Scientist: The target is a DUF222 domain-containing protein from Gordonia, possibly just one domain of it: MTATAAAGDIANLVEQTTALGGTIPTELVDIIATIDAVNHWDPPQPGDLASLCRRGDLTADNAATILDAALVQPNRQPGDLKITAKHELTQRFTHVLAGPAGDELVKSLRPAFQQASTNVADAANLIAPGDRVDILTDADDDTIRAWRTLGEHKATLDRVSAVIDLLTDRFEVLGVPQPWHVGNAIRAAMYTPDADHLALVARALLAPNGTGGARAGRWHSIAAALTLNTPSVARAILDTAHHTHLEEVAAERNKVQTNEAATRPGRTAA

The starting minibinder is: MDKAALSLINRRGYETAVAILRRAREKNEGLTPSELRRVRAFLAQSQFPIDNFMSEDQRKRLLEDNESLRRLVRRALEKRS

This is the structural model for those sequences.
Amino acid sequence: MTATAAAGDIANLVEQTTALGGTIPTELVDIIATIDAVNHWDPPQPGDLASLCRRGDLTADNAATILDAALVQPNRQPGDLKITAKHELTQRFTHVLAGPAGDELVKSLRPAFQQASTNVADAANLIAPGDRVDILTDADDDTIRAWRTLGEHKATLDRVSAVIDLLTDRFEVLGVPQPWHVGNAIRAAMYTPDADHLALVARALLAPNGTGGARAGRWHSIAAALTLNTPSVARAILDTAHHTHLEEVAAERNKVQTNEAATRPGRTAA
Amino acid sequence: MDKAALSLINRRGYETAVAILRRAREKNEGLTPSELRRVRAFLAQSQFPIDNFMSEDQRKRLLEDNESLRRLVRRALEKRS
């Protein structure tokens, strides 16, 4: 099965990445430019060869090109060629994004992510998750400033998260979800410091946003611990977690087999 | 799992809370409203991520690691009366 990404998803990825100050790697830019050239192709209309000859429009310079075009089946639709070319170019874009180009794209988002996550973590030292606006009545200047800017920093994290969601859900750069992926585990691999924290981060990402008080939400409680992983690192984290899961399954099967052997009706007459 | 839960502590918040409580203890003073907010905000963070994934043994070890901090908090709050 091919990934579910479409041309609209490519446009969204570019727009959202560049809005955050990120960069689109050159190999991806080249594919996009090729898709755009296909979109703007104005296919020539085949002329009546006899009429072209009579008008003098067939010349020594263009004769081979015109005759080659006339040799191609005349009922081939230009729209079919556009559809085929765009489909294959979108598949190539998805393939390239799953490699080093995807790593470079995510690396380009790290400055925005780290700035926002640091600011949220610092605000978390002044504002508890359940705090409401009434704490500002006697607050110092640092707390008032943190309160006023916290929403902007969380919005930046949300925007980074939207790009990560495109990568994981639409372009499937981490692969397809597996039955052992609990909750947001595959997406959490993009943020967790290691495999040991994967479940904790996945649960935190599922937590509802806080009440309207501190504007806390999912980022507030864990921002100090989060990283922004490249897809390559995230895949390695998921591989580690998968290996641990397989060991647990094997250990549990051995316990069941041992218990069944121990409970088998006795073959020994005591 | 013990190491995973402990590594999520906001270290800047912890260092700030310790500094506040140490100074209040040394001067035998209560906490200002700003200082109290910072100490309480730190404790609220550590409660959220830790409580959901922490065994009782892990909780005891964290409390032992922070016993001087907790003792100072209790004394500072008692003196704020």
């Amino acid at each position: 099965m091919t990934a579910t990404a479409a041309a609209g998803d490519i446009a969204n990825l570019v727009e959202q990445t560049t809005a955050l100050g990120g960069t689109i790697p050159t190999e991806l830019v080249d594919i996009i430019a090729t898709i755009d050239a296909v979109n703007h192709w104005d296919p020539p209309q085949p002329g009546d060869l006899a009429s072209l000859c009579r008008r003098g429009d067939l010349t020594a310079d263009n004769a081979a090109t015109i005759l080659d075009a006339a040799l191609v089946q005349p009922n081939r639709q230009p729209g079919d060629l556009k559809i085929t070319a765009k489909h294959e170019l979108t598949q190539r874009f998805t393939h390239v994004l799953a490699g080093p180009a995807g790593d470079e794209l995510v690396k380009s988002l790290r400055p925005a992510f780290q700035q926002a996550s640091t600011n949220v973590a610092d605000a978390a030292n002044l504002i508890a998750p359940g705090d409401r606006v009434d704490i500002l009545t006697d607050a110092d200047d640092d707390t008032i400033r943190a309160w006023r800017t916290l929403g902007e920093h969380k919005a930046t994290l949300d925007r980074v998260s939207a790009v990560i969601d495109l990568l994981t859900d639409r372009f499937e750069v981490l692969g397809v979800p597996q039955p052992w992926h609990v909750g947001n585990a595959i997406r959490a691999a993009m943020y967790t410091p290691d495999a040991d924290h994967l479940a904790l981060v996945a649960r935190a990402l599922l937590a509802p946003n806080g009440t309207g008080g501190a504007r806390a939400g999912r980022w507030h409680s864990i921002a100090a611990a989060l990283t922004l992983n490249t897809p390559s690192v995230a895949r390695a984290i998921l591989d580690t977690a998968h290996h641990t899961h397989l060991e647990e399954v094997a250990a549990e099967r051995n316990k069941v087999q041992t218990n069944e052997a121990a409970t088998r009706p006795g073959r020994t007459a005591a | 799992m013990d190491k995973a839960a402990l590594s999520l502590i906001n270290r800047r918040g912890y260092e700030t809370a310790v500094a506040i409580l140490r100074r209040a203890r040394e001067k035998n003073e209560g906490l200002t409203p700003s200082e109290l907010r910072r100490v309480r905000a730190f404790l609220a963070q550590s409660q959220f991520p830790i409580d959901n994934f922490m065994s009782e043994d892990q909780r005891k070890r964290l409390l032992e690691d922070n016993e001087s901090l907790r003792r100072l908090v209790r004394r500072a709050l008692e003196k704020r009366s």

Colleague: Every structure here, and every gain, loss or tie in binding, is computed rather than measured.

Scientist: Arg37, in the binder's third helix, packs against target Leu126, Ala139 and Thr143. Does Arg37Lys hurt or help binding?

Colleague: It's predicted to hurt, so the starting design remains our reference. The mutant has no reliable bound pose. Lysine keeps the positive charge, so arginine's longer reach and broad, flat tip probably matter here.

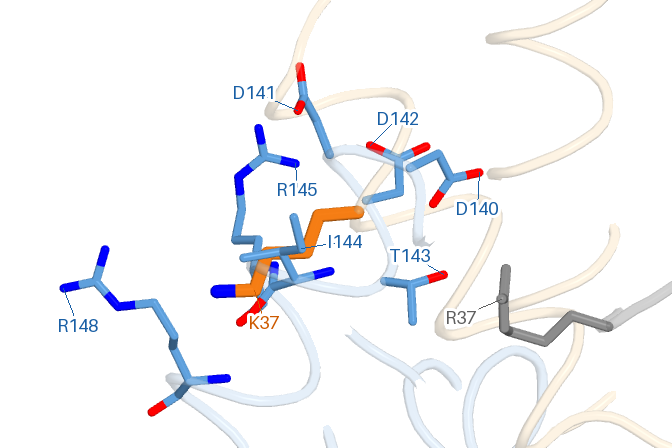
Arg37Lys near target Asp140, Asp142 and Thr143, with the old side chain gray, the new one orange and target residues blue. Here and below, any dashes link polar atoms that lie close in one sampled model; the text counts only contacts that most of the models share.

Scientist: Binder Asn52, in the same helix, rests against target Arg203. What does Asn52Ile do to affinity?

Colleague: It leaves predicted affinity about the same, and we keep asparagine. Isoleucine packs against target Leu200 instead, a natural hydrophobic partner, apparently trading one contact for another of similar worth.

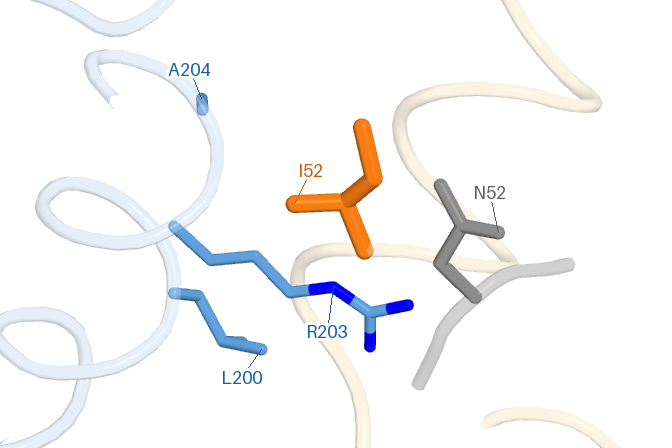
Asn52Ile with target Leu200, Arg203 and Ala204.

Scientist: Binder Met54 lies in a loop, and Ser68 and Leu72 in the fourth helix, none in steady contact with the target. True or false: Met54Pro, Ser68Asp and Leu72Gly together change binding very little.

Colleague: False; predicted binding improves, and this becomes the reference. Pro54 grazes target Asp196, while the other two still make no steady contact. Binder Phe48 gains packing against target Arg203 and Ile222, while binder Ala4 and Ser7 lose their hold on target His197. Proline may stiffen the loop and shift how the binder sits, but no one mutation can take the credit.

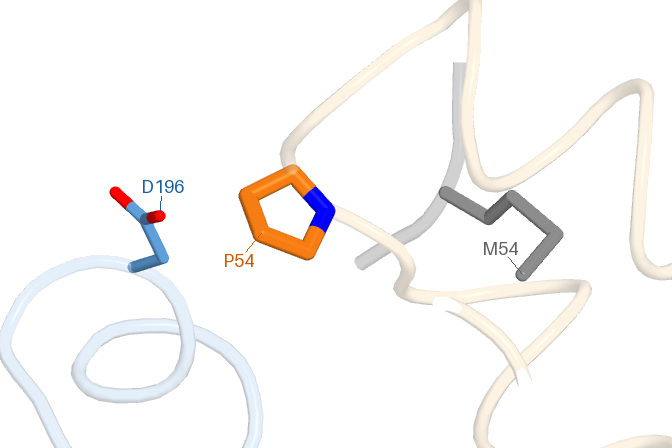
Met54Pro with target Asp196.

Scientist: In the binder's second helix, Arg12 forms a salt bridge with target Asp122, and Gly13 brushes target Asn125. In its third, Ser34 hydrogen-bonds to target Asp140. Would Arg12Asp, Gly13Asn and Ser34Ile together hurt binding?

Colleague: Yes, they're predicted to hurt badly, so the reference stands. No convincing pose emerges. Aspartate would face a like charge, asparagine adds bulk close to the target, and isoleucine lacks serine's hydrogen-bonding hydroxyl. Any of these could be responsible.

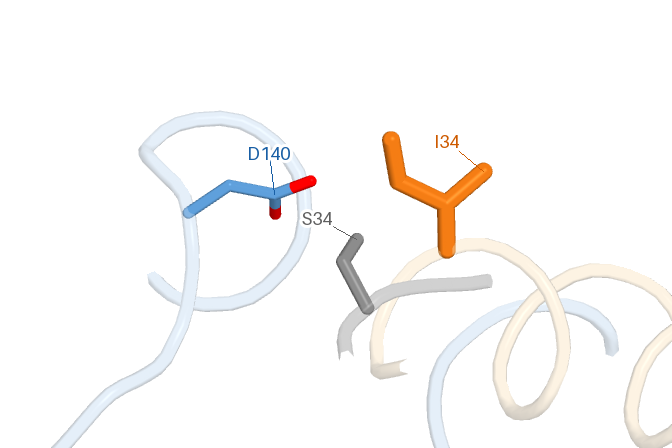
Ser34Ile with target Asp140.

Scientist: Binder Gln58, in the fourth helix, has no steady target contact. True or false: relative to the reference, Gln58Val would favor binding.

Colleague: True, by prediction, and we carry it forward. Valine makes no steady contact either, but packing appears elsewhere: binder Leu8 against target Ala225, binder Asn52 against target Leu200, and binder Pro54 against target His197. The effect seems indirect, perhaps through how the nearby loop settles.

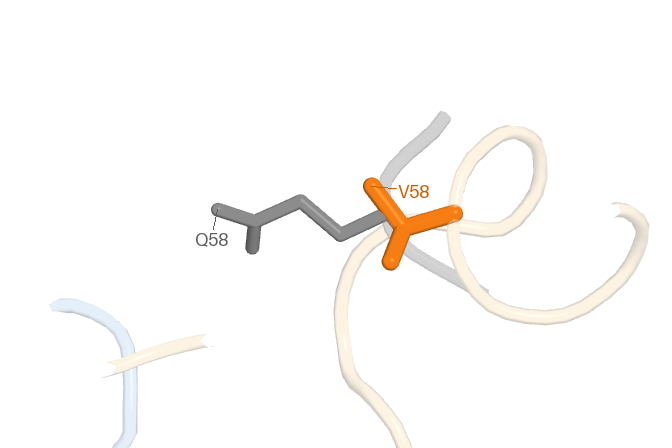
Gln58Val, with no target residue close enough to draw.

Scientist: In the binder, first-helix Ser7 skims target Ala224 and Ala225, second-helix Lys27 has no steady contact, and loop residue Phe53 lightly touches target His197 and Leu200. Do Ser7Ala, Lys27Glu and Phe53Trp together hurt or help?

Colleague: They hurt predicted binding greatly, and none is kept. Trp53 packs against target Leu200, but Ala7 and Glu27 have no steady contact, and binder Phe48 loses target Arg203. The larger ring might disturb neighboring packing, though this mutant can't separate the causes.

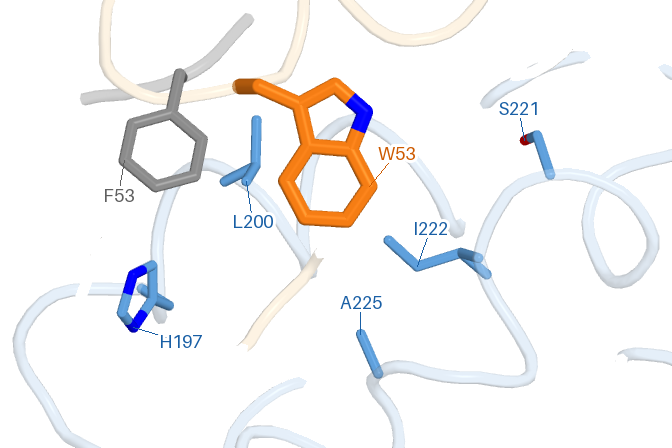
Phe53Trp with target His197, Leu200, Ser221, Ile222 and Ala225.

Scientist: Then what does Phe53Trp alone do to affinity, replacing that light touch on target His197 and Leu200?

Colleague: It sharply reduces predicted affinity, so the reference is unchanged. The binder has no dependable pose. Tryptophan offers more surface for packing, but in this sequence the extra bulk may be hard to accommodate.

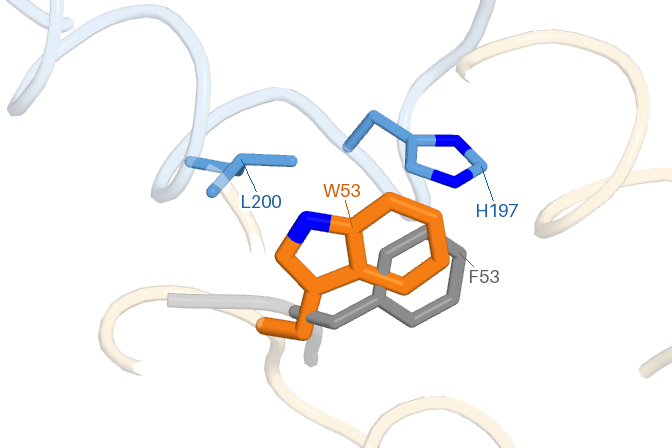
Phe53Trp with target His197 and Leu200.

Scientist: Binder Gln45, in the third helix, packs against target Ala124 and hydrogen-bonds to its backbone and to target Asn125. It also has a backbone hydrogen bond with target Ser221. True or false: Gln45Glu changes binding very little.

Colleague: False; predicted binding deteriorates severely, and glutamine stays. The mutant can't be placed with confidence. Glutamate has nearly the same shape, but it cannot donate a side-chain hydrogen bond, as a backbone carbonyl would require. It would also bring a charge into a close-fitting polar site.

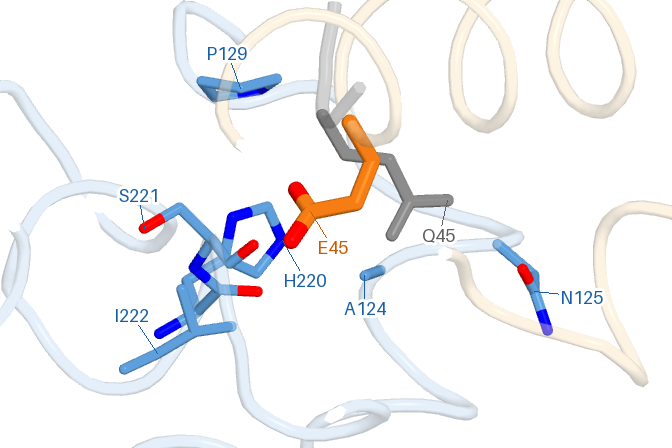
Gln45Glu with target Ala124, Asn125 and Ser221.

Scientist: Binder Lys27 still has no steady contact, and Phe53 just brushes target His197 and Leu200. Would Lys27Glu with Phe53Trp hurt binding?

Colleague: Yes, the predicted loss is large, and we keep neither. Glu27 finds no steady partner, and Trp53 only grazes target Leu200. Tryptophan alone also fared badly, so the charge reversal needn't be the cause.

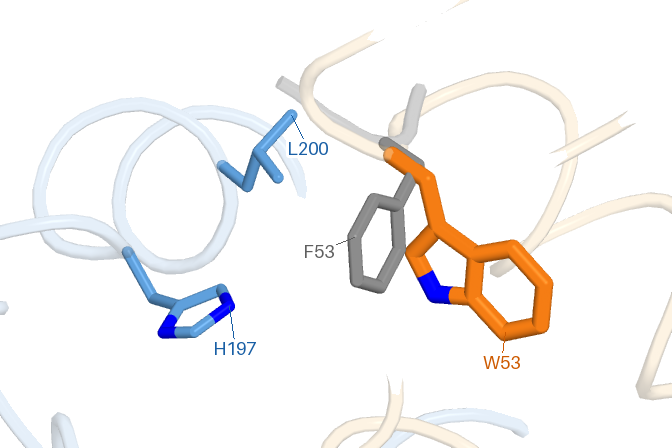
Phe53Trp with target His197 and Leu200.

Scientist: Binder Ala4, in the first helix, now lacks steady contact, while Phe53 retains its faint touch on target His197 and Leu200. True or false: Ala4Pro with Phe53Trp would favor binding.

Colleague: False; the pair is predicted to disfavor it strongly, and the reference holds. There's no trustworthy pose to inspect. Proline restricts the backbone and could alter the start of the helix, but tryptophan could account for the loss by itself.

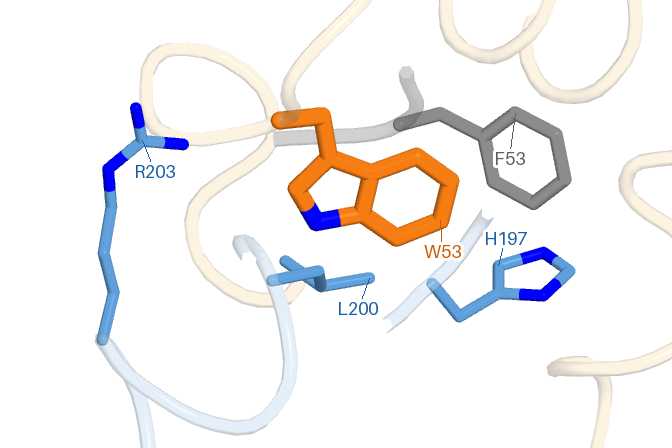
Phe53Trp with target His197, Leu200 and Arg203.

Scientist: Binder Asn66, in the fourth helix, has no steady contact, and Phe53 again skims target His197 and Leu200. Does Phe53Trp with Asn66His hurt or help?

Colleague: It's predicted to help, and both enter the reference. Trp53 now packs against target His197 and Leu200, which suit a broad aromatic ring. His66 makes no steady contact, yet it is all that distinguishes this mutant from tryptophan alone. It may help the binder position the ring, though the contacts don't show how, and we have no mutant with Asn66His alone.

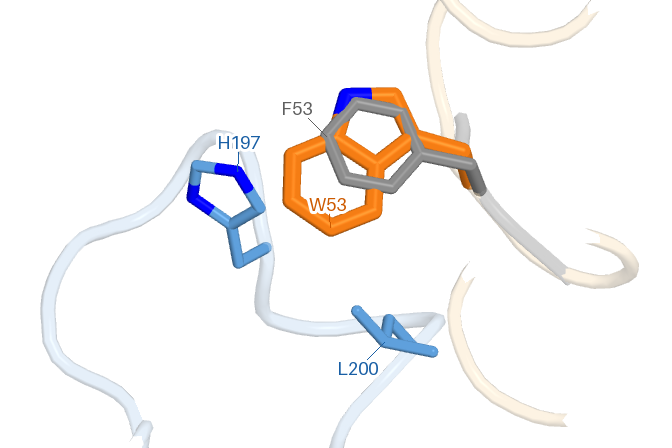
Phe53Trp with target His197 and Leu200.

Scientist: Neither binder Ala4 nor fourth-helix Asp65 touches the target steadily. What does Ala4Pro with Asp65Glu do to affinity?

Colleague: It reduces predicted affinity substantially, and both are dropped. Pro4 grazes target His197, and Glu65 has no steady contact. Binder Leu8 gains packing against target Leu200, but binder Phe48 loses target Arg203 and binder Trp53 loses target His197. The loss of aromatic packing may outweigh the gain, whichever mutation causes it.

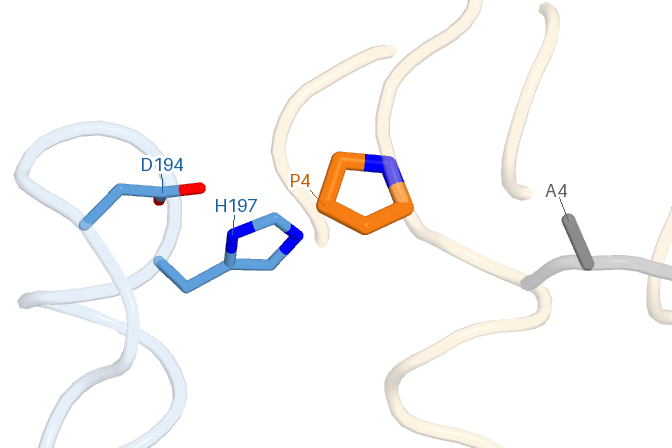
Ala4Pro with target Asp194 and His197.

Scientist: Take binder Ala4 and Lys27, both without steady contacts. True or false: Ala4Pro with Lys27Glu changes binding very little.

Colleague: False; modelled binding deteriorates steeply, so the reference stays. Pro4 packs against target His197 and forms a backbone hydrogen bond with it, while Glu27 makes no steady contact. Binder Leu8 again gains target Leu200, and binder Phe48 and Trp53 lose the same contacts as before. That repetition suggests proline draws the first helix in at the aromatic rings' expense, although it never appears alone.

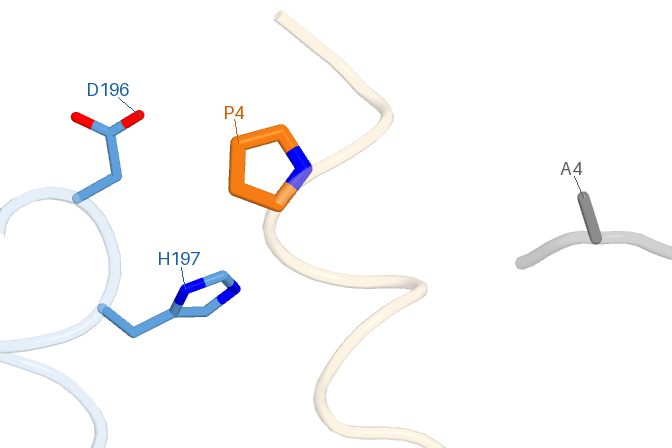
Ala4Pro with target Asp196 and His197.

Scientist: Binder Ile9, in the first helix, lightly touches target Ser221, Ala224 and Ala225. Binder Gln45 hydrogen-bonds to target Asn125 and the backbone of Ala124, against which it also packs. Would Ile9Val with Gln45Glu hurt binding?

Colleague: Yes, it's expected to hurt a great deal, and neither is adopted. No credible pose is found. Losing glutamine's amide was damaging on its own earlier, so we learn little about the smaller valine.

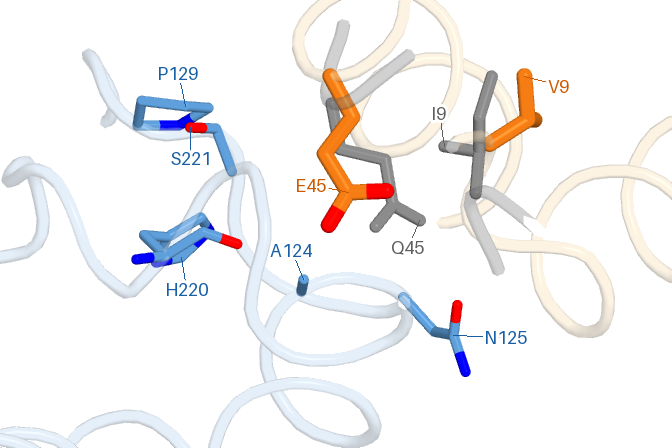
Gln45Glu and Ile9Val with target Ala124, Asn125, Pro129, His220 and Ser221.

Scientist: Binder Ala41, in the third helix, nestles against target Asn125 and Leu126, while fourth-helix Asp57 has no steady contact. True or false: Ala41Gly with Asp57Phe would favor binding.

Colleague: False; it would heavily disfavor predicted binding, and the reference is retained. The pose is uncertain. Glycine removes a packing methyl group and tends to loosen helices, while phenylalanine replaces a charge with a bulky hydrophobic ring. Either could contribute.

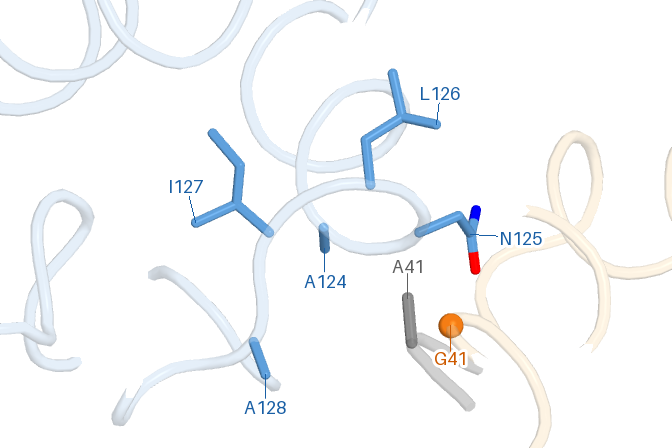
Ala41Gly with target Ala124, Asn125 and Leu126.

Scientist: Binder Leu8, in the first helix, packs against target His197. Binder Arg38, in the third, lies against target Leu126 and forms salt bridges with target Asp140 and Asp142. Does Leu8Arg with Arg38Glu hurt or help?

Colleague: It hurts markedly in the prediction, and both are discarded. No reliable pose remains. Glutamate would probably be repelled by those aspartates, and arginine puts a charge where leucine supplied nonpolar packing. We can't divide the blame.

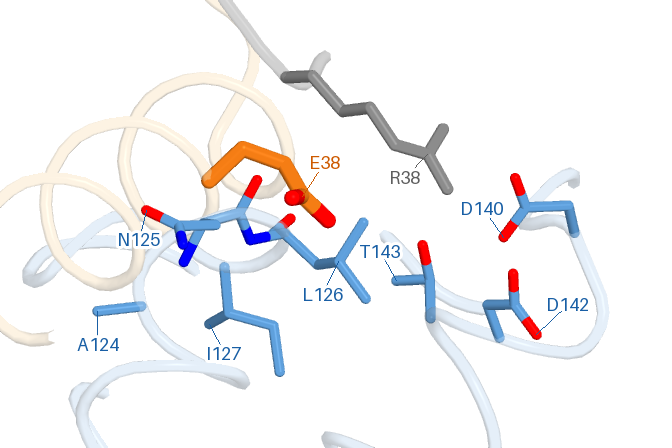
Arg38Glu with target Leu126, Asp140 and Asp142.

Scientist: Which design is best overall?

Colleague: The one carrying Phe53Trp, Met54Pro, Gln58Val, Asn66His, Ser68Asp and Leu72Gly. It is predicted to bind far better than the start, with a confidently modelled interface. Its sequence is: MDKAALSLINRRGYETAVAILRRAREKNEGLTPSELRRVRAFLAQSQFPIDNWPSEDVRKRLLEDHEDLRRGVRRALEKRS

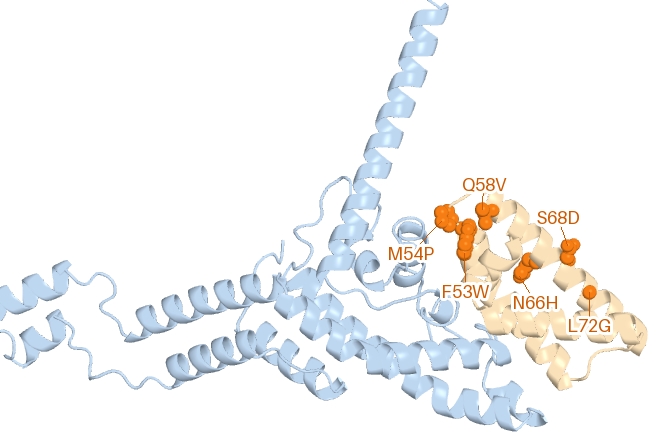
The final complex, with the target pale blue, the binder pale orange and side chains that differ from the start as orange spheres.

Scientist: So what does this target want from a binder?

Colleague: The predictions favor keeping the third helix's hold on the target: Arg37 against target Leu126 and Thr143, and the neutral amide of Gln45 at target Ala124 and Asn125. Single mutations support both. With less direct evidence, they favor positive binder Arg12 facing target Asp122, and Arg38 facing target Asp140 and Asp142. Binder Ser34 offers a hydroxyl to target Asp140, binder Asn10 hydrogen-bonds to target Ala121 and Asn125, and small binder Ala41 fits against target Asn125 and Leu126.

The other patch suits nonpolar and aromatic side chains: binder Phe48 against target Arg203 and Ala204, binder Leu8 and Pro54 against target His197, and binder Trp53 against target His197 and Leu200. That tryptophan is favored only alongside binder His66, so residues without target contacts matter too, as Val58 also shows. Binder position 52 accepts asparagine or isoleucine.

The predictions argue against lysine at binder position 37 and glutamate at 45. More tentatively, they discourage acids facing the target's aspartates, glycine at binder position 41, and proline at 4, whose new contacts may come at the cost of aromatic packing.